The target was a polymerase nucleotidyl transferase domain-containing protein from Cyanophyceae, possibly just one domain of it. Its site combined strands, loops and a few helical residues, mixing hydrophobic side chains with polar and charged ones.

Target sequence: MRGVKTWQEADISPEDARRIQNAADRTKQIIIVVGSRASGTNRLTSDWDYIMLGNSRQRHSAWSSVPHGTSGGEINSSGRETGIDIFTGPLISGEPHVIFEPKLGEANESHG

Starting nanobody (VHH): EVQLVESGGGLVQAGGSLRLSCAASGFNFRVLLDGWYRQAPGKQRVVVASITSFGIINYPDSVKGRFTISRDNAKNTVYLQMNSLKPEDTAVYYCAKLVIEDGDLVMHWGQGTQVTVSS

The predicted pose of the binder on its target:
């Protein structure tokens, strides 16, 4: 079975996929869903695990835009579960990955 | 087989410059990202520059403004221009490519090239 899956194959909702794609585009970074959300074994409340390949500013900017679970994930300064984990790696070959590449506009700026 | 070969490392005085090259051969896969990583003794390997297939470039703050990644697709070569070098930049530098290979996500690494910055 291939490790790279589409968001449809992972049973990610269209709304969640749109949010993640928009975040990748706006912050200009590759965002990869891993863990139970990529394998399709998640519960509705499960955290979201992301690998984000941008710099720290880009990852921080994407944090609020991508889906979060209602449980799990990193613990914030108030002691509450954030429902999200963000990693920079390592990539684990053979594990499920759902990849969201930032899209650039197809047309170049016209100059003549 | 996929092969990445780094060159251009060496010994340089603080404030100096080096240009690293990464020549790739045997690639027949879609490349998502080209990167330069470094590893100092006893430390984890960390990214110092990356460029995506769409030309999006990223640097950590520790090297931003001093390091420049570029890519020559005709020569299948990726470069790292390192200026204003500091002793803390001393490390083994690796090039890497993130590819989709037969439906799987794979990171390929070069052998590494030593950069030593003397004070």
């Amino acid at each position: 079975m291939r490790g790279v899956k589409t968001w449809q194959e992972a049973d990610i909702s269209p709304e969640d996929a749109r949010r993640i794609q928009n975040a990748a585009d706006r912050t200009k970074q590759i965002i990869i869903v891993v863990g139970s959300r990529a394998s399709g074994t998640n519960r509705l409340t499960s955290d979201w695990d992301y690998i984000m390949l941008g710099n720290s500013r880009q990852r921080h900017s994407a944090w609020s835009s991508v889906p979060h679970g209602t449980s799990g994930g990193e613990i914030n300064s108030s002691g509450r579960e954030t429902g999200i984990d963000i990693f920079t790696g390592p990539l684990i070959s053979g594990e499920p990955h759902v990849i969201f590449e930032p899209k650039l506009g197809e047309a170049n700026e016209s100059h003549g | 087989e996929v092969q990445l070969v780094e060159s251009g490392g060496g010994l340089v005085q603080a404030g100096g410059s080096l240009r690293l090259s990464c020549a790739a051969s045997g690639f027949n896969f879609r490349v998502l990202l080209d990167g330069w990583y470094r590893q100092a003794p006893g430390k984890q390997r960390v990214v110092v520059a990356s460029i995506t297939s769409f030309g999006i470039i990223n640097y950590p703050d520790s090297v931003k403004g001093r390091f420049t990644i570029s890519r020559d697709n005709a020569k299948n070569t990726v470069y790292l221009q390192m200026n204003s070098l500091k002793p803390e930049d001393t490390a083994v530098y690796y090039c890497a490519k993130l590819v989709i290979e037969d439906g799987d996500l794979v990171m390929h690494w070069g052998q590494g090239t030593q950069v030593t910055v003397s004070s």

Every structure and outcome here was computed, and none was measured. Numbering runs sequentially along each chain, not by an antibody scheme.

In the starting model, the binder's CDR3 lay against target Ile32, Leu91, His97 and Ile99, while CDR1 and CDR2 gathered around target Ile30 and Glu101. This design was the first lead.

## Round 1: Asp102→Gly

Asp102→Gly in CDR3 was predicted to make the binder neither tighter nor looser than the start, and was not kept. Neither residue had a lasting target contact, which may explain the indifference.

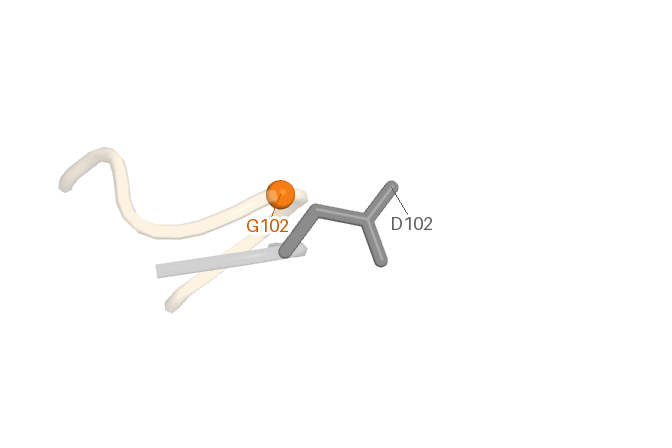
Asp102→Gly has no target residue near enough to draw; close-ups show the old side chain in gray, the new in orange and target residues in blue. The close-ups each come from a single predicted structure, whose polar contacts are dashed; the description keeps to bonds found in a majority of the models.

## Round 2: Ser53→Ile

The model estimated that Ser53→Ile in CDR2 greatly diminished binding, so serine stayed. It had only grazed target Glu101, but the variant could not be placed reliably. Perhaps a branched hydrophobic group fitted poorly beside that carboxylate.

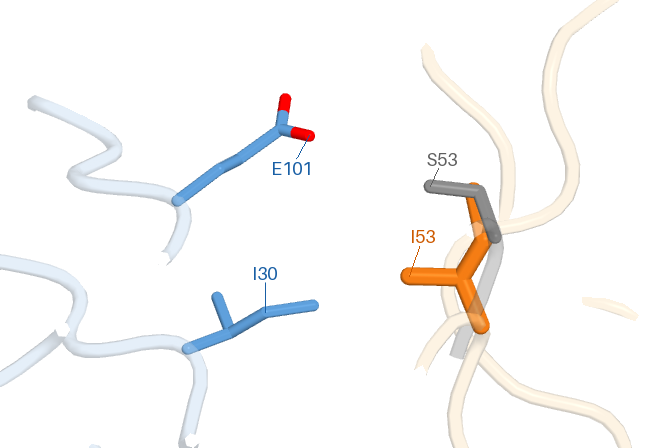
Ser53→Ile is shown with target Ile30 and Glu101.

## Round 3: Leu33→Tyr and Ile56→Met

The variant with Leu33→Tyr in CDR1 and Ile56→Met in CDR2 was expected to bind about as strongly as the current lead, which stood. Binder position 33 lost target Ile30, while position 56 kept target Lys28 but lost Pro102 and Leu104. Binder Phe54 picked up target Lys28, Ile30 and Pro102, possibly compensating.

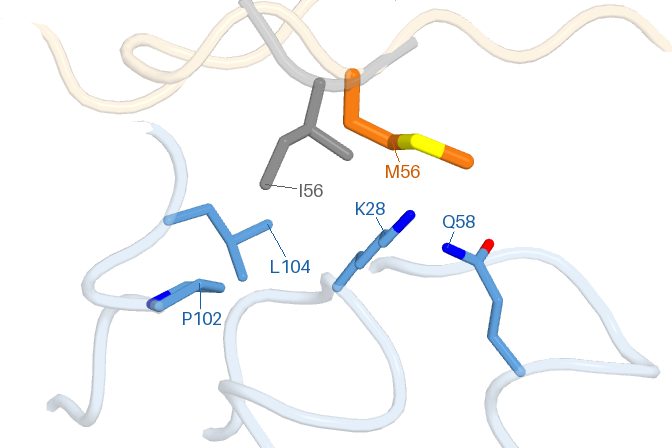
Ile56→Met is shown with target Lys28, Gln58, Pro102 and Leu104.

## Round 4: Phe54→Glu

With Phe54→Glu installed in CDR2, the design was predicted to be a superior binder and became the current lead. The ring had rested against target Glu101, whereas glutamate only brushed target Pro102, Lys103, Leu104 and Asn108. An acid near that lysine might help, but these faint contacts did not really explain the gain.

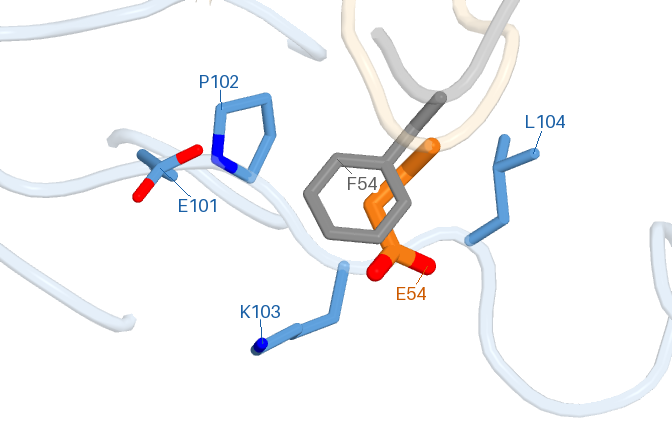
Phe54→Glu is shown with target Glu101, Pro102, Lys103 and Leu104.

## Round 5: Leu105→Phe

Leu105→Phe in CDR3: predicted to be a much worse binder, so leucine stayed. The ring kept leucine's contacts with target Ile32, Leu91, His97 and Ile99 and added Val4. Although binder Asp104 gained hydrogen bonds, binder Ile100 lost target Val4 and binder Met107 lost target Leu91. The extra bulk may have displaced its neighbours from this largely hydrophobic patch.

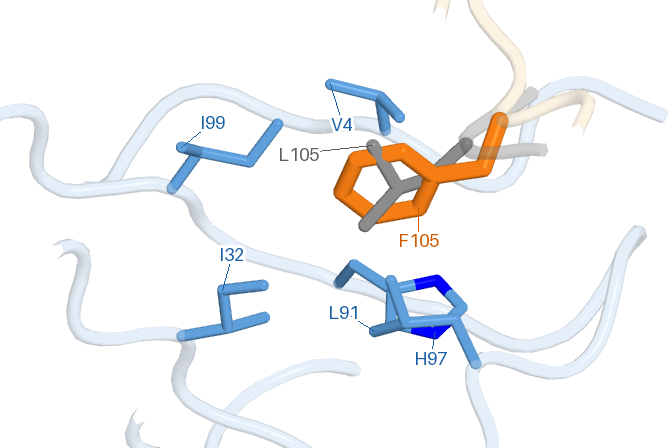
Leu105→Phe is shown with target Val4, Ile32, Leu91, His97 and Ile99.

## Round 6: Ile56→Lys and Asp104→Trp

Ile56→Lys in CDR2 and Asp104→Trp in CDR3 were computed to make the binder far looser than the current lead, and both were dropped. Ile56 had leaned on target Pro102, Lys103 and Leu104, while Asp104 skimmed target Gly3, Val4, Ser93 and Gly94. The variant had no dependable binding geometry. Placing a positive charge beside target Lys103 could have hurt, but so could the bulky tryptophan.

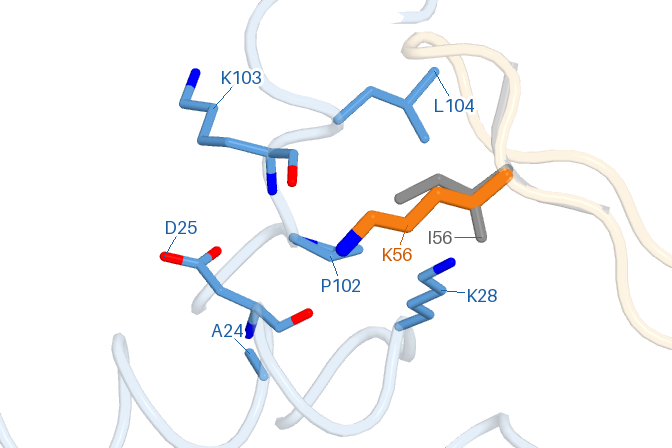
Ile56→Lys is overlaid on the earlier pose, with target Lys28, Pro102, Lys103 and Leu104 among the residues drawn.

## Round 7: Asn58→Tyr

By the model's estimate, Asn58→Tyr in CDR2 diminished binding, so the lead stood. Asparagine had hydrogen-bonded to target Gln58 and the backbone of target Lys28. Tyrosine instead bonded to target Asn55 and lay against it and Gln58. Binder Asp104 gained hydrogen bonds, but binder Tyr59 lost its backbone bond to target Asn55, and some CDR3 packing disappeared. The compact amide apparently suited this polar spot better.

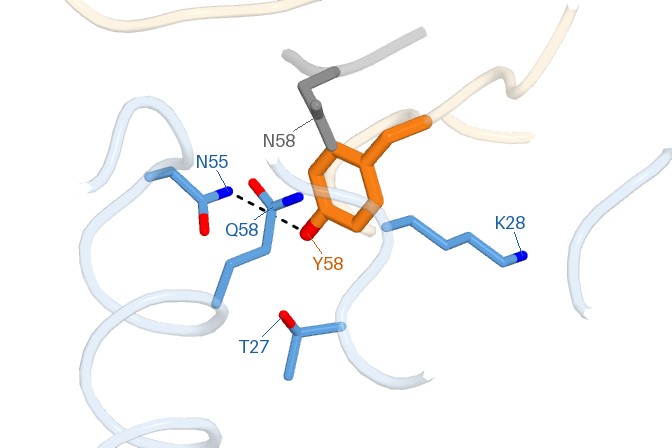
Asn58→Tyr is shown with target Thr27, Lys28, Asn55 and Gln58.

## Round 8: Thr52→Ile

The Thr52→Ile variant was predicted to bind more strongly, and it became the current lead. This CDR2 position had contacted only target Ile30, and now reached Gln29 and Pro102 too. Trading a hydroxyl for more hydrocarbon plausibly filled the space better, outweighing binder Ile100's lost contact with target Val4.

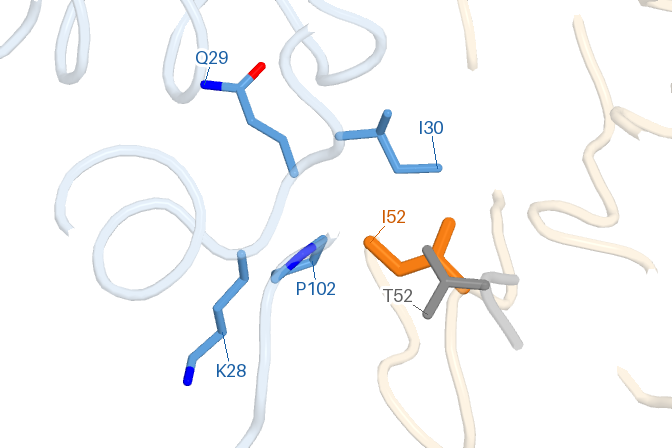
Thr52→Ile is shown with target Lys28, Gln29, Ile30 and Pro102.

## Round 9: Asn58→Asp

With Asn58→Asp in CDR2, the design was expected to be an equivalent binder, and asparagine stayed. Aspartate kept a hydrogen bond to target Gln58, lost the one to the Lys28 backbone, and added one to Asn55 plus a salt bridge with Arg57. Those gains may only have repaid the lost bond and the cost of stripping water from a charge.

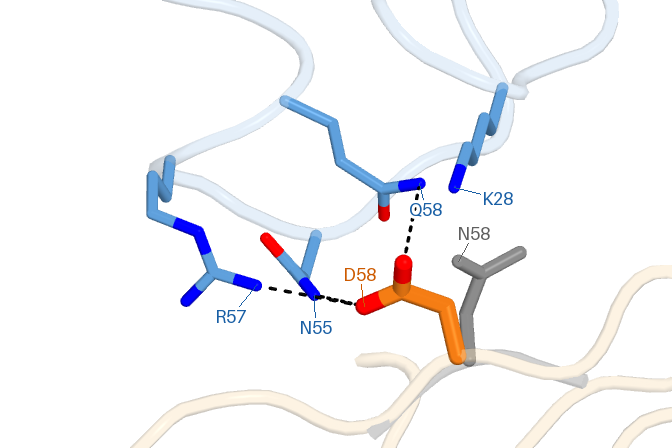
Asn58→Asp is shown with target Lys28, Asn55, Arg57 and Gln58.

## Round 10: Leu98→Val and Ile100→Leu

Leu98→Val with Ile100→Leu, both in CDR3: modelled as roughly neutral, and not carried forward. Val98 settled against target Leu91, which leucine had only grazed, and binder position 100 switched from target Ile99 to Val4. Binder Leu33 lost target Ile30, and binder Lys64 approached the like-charged target Arg57. Gains and losses seemed to cancel.

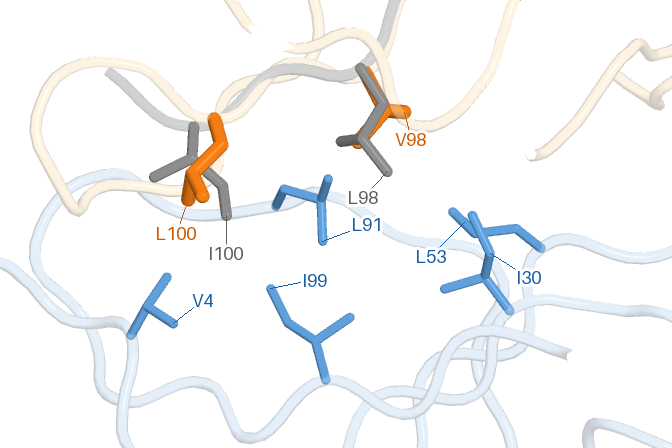
Leu98→Val and Ile100→Leu are shown with target Val4, Ile30, Leu53, Leu91 and Ile99.

## Round 11: Ile52→Ala and Ser53→Ile

Ile52→Ala and Ser53→Ile in CDR2 were predicted to make a far looser binder, leaving the lead unchanged. No trustworthy pose emerged. Alanine was presumably too short to replace isoleucine against target Gln29, Ile30 and Pro102, but Ser53→Ile had been very damaging alone, so alanine's share remained unknown.

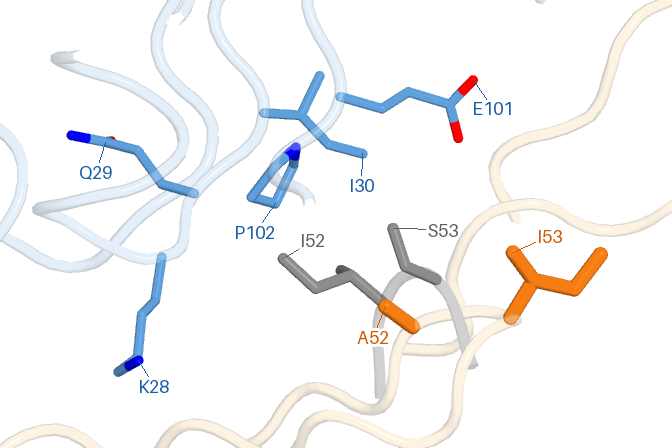
Ile52→Ala and Ser53→Ile are overlaid on the earlier pose, with target Lys28, Gln29, Ile30, Glu101 and Pro102.

## Round 12: Asp104→Trp

The model estimated that Asp104→Trp alone weakened binding, so aspartate stayed. Its hydrogen bond to target Ser93 gave way to packing against target Met1, Arg2, Gly3 and Gly94, and binder Ile100 regained target Val4. Contact with a potentially mobile chain end may have been worth less than that polar bond.

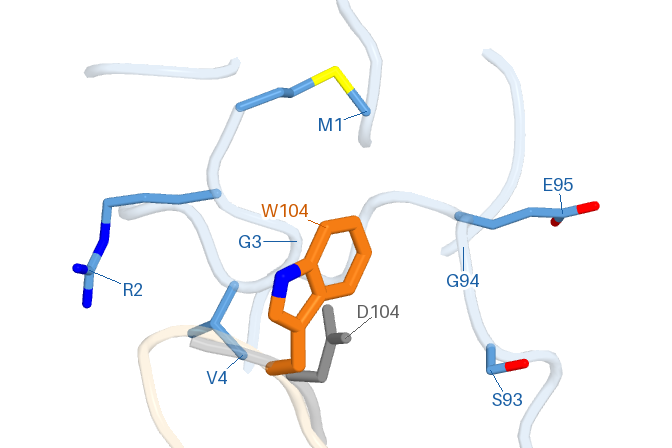
Asp104→Trp is shown with target Met1 to Val4 and Ser93 to Glu95.

## Round 13: Ile52→Asp

The Ile52→Asp variant was expected to bind far less strongly and was discarded. Packing against target Gln29, Ile30 and Pro102 vanished, aspartate found no stable partner, and the binder shifted. A carboxylate was presumably a poor match for this mostly nonpolar spot.

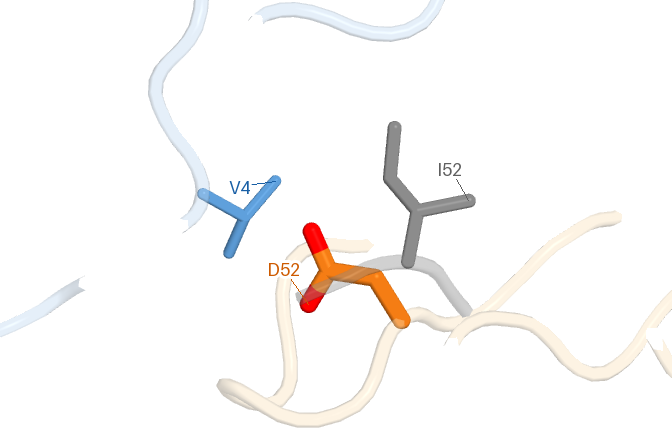
Ile52→Asp is shown with target Val4, the old binder overlaid on the new pose.

## Round 14: Glu54→Met and Asp104→Trp

With Glu54→Met in CDR2 and Asp104→Trp in CDR3, the binder was predicted to be far inferior, and neither was kept. Methionine pressed against target Leu104, which glutamate had only brushed. Tryptophan traded the bond to target Ser93 for contact with Arg2, Gly3 and Gly94. Binder Leu33, Ile52 and Ile56 lost target Ile30, Gln29 and Leu104 respectively, suggesting a broader loosening.

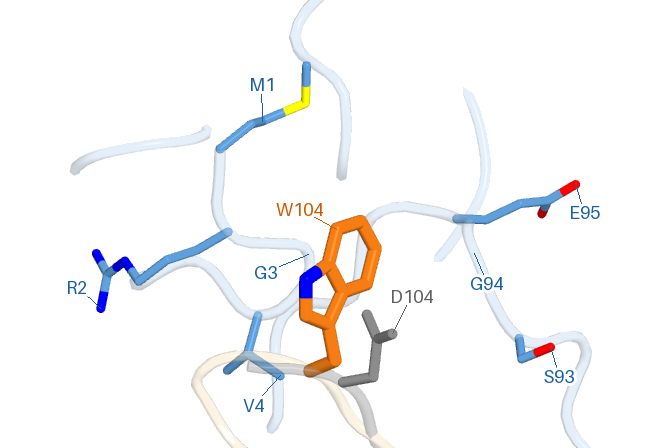
Asp104→Trp is shown with target Met1 to Val4 and Ser93 to Glu95.

## Round 15: Ile52→Asp and Ile57→Leu

Ile52→Asp with Ile57→Leu, both in CDR2: computed to be a much worse binder, so the lead held. The variant could not be positioned with confidence. Binder Ile57 had made no consistent contact, and the result matched the earlier cost of putting aspartate against target Ile30 and Pro102, though leucine was never tested alone.

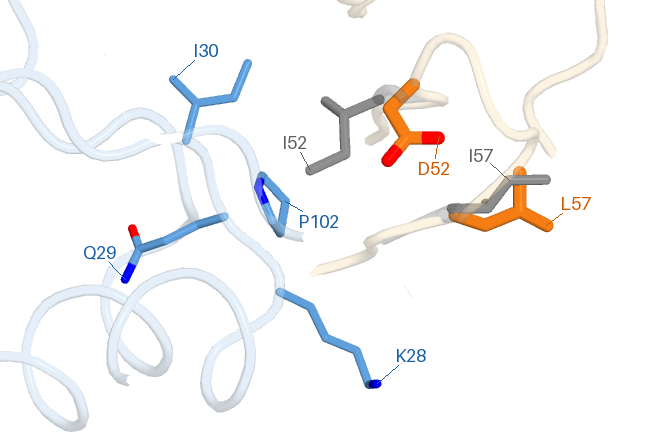
Ile52→Asp and Ile57→Leu are overlaid on the earlier pose, with target Lys28, Gln29, Ile30 and Pro102.

## Round 16: Val31→Thr and Ser53→Arg

Val31→Thr in CDR1 and Ser53→Arg in CDR2 were predicted to make the binder tighter, and both entered the current lead. Position 31 had no lasting contact before or after. Where serine had skimmed target Glu101 and Pro102, arginine formed a salt bridge with Glu101, while binder Arg30 lost its own. The new bridge may have been better placed, but neither change was isolated.

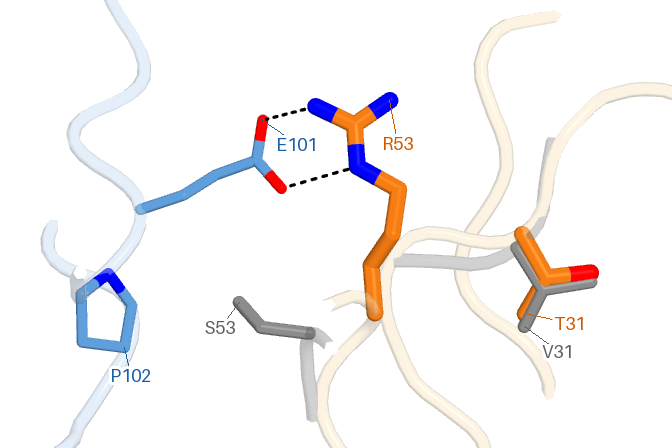
Ser53→Arg and Val31→Thr are shown with target Glu101 and Pro102.

## What this target wanted

The best design carried Val31→Thr, Thr52→Ile, Ser53→Arg and Phe54→Glu. It was predicted to bind far better than the start, with a confidently modelled interface.

Final sequence: EVQLVESGGGLVQAGGSLRLSCAASGFNFRTLLDGWYRQAPGKQRVVVASIIREGIINYPDSVKGRFTISRDNAKNTVYLQMNSLKPEDTAVYYCAKLVIEDGDLVMHWGQGTQVTVSS

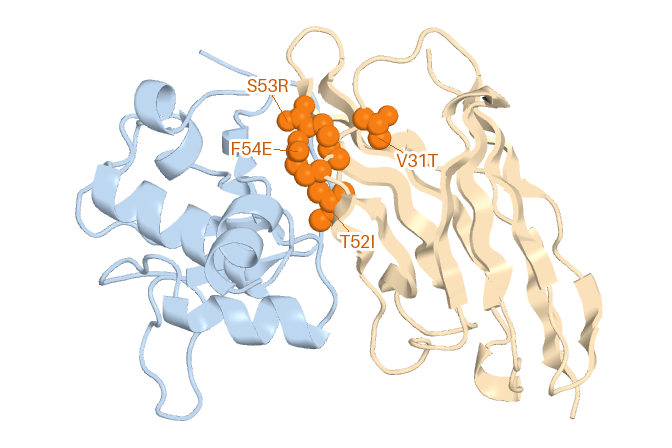
The final complex shows the target in pale blue, the binder in pale orange and the changed side chains as orange spheres.

The predictions favored aliphatic packing in two places: binder Ile52 against target Gln29, Ile30 and Pro102, and binder Leu105 against target Ile32, Leu91, His97 and Ile99. Binder Leu32, Leu33 and Ile56 extended that surface.

Around it, they favored polar binder residues: Arg53 facing target Glu101 (tested only with Thr31), glutamate over phenylalanine at 54, a compact asparagine or aspartate at 58, and Asp104 bonding to target Ser93 and Gly94. The final model also paired the backbones of binder Gly103 and target Val4, and bridged the binder's framework Asp61 to target Arg57.

They disfavored aspartate at binder position 52, isoleucine at 53, and the aromatic rings tried at 58, 104 and 105, even when those rings made new contacts.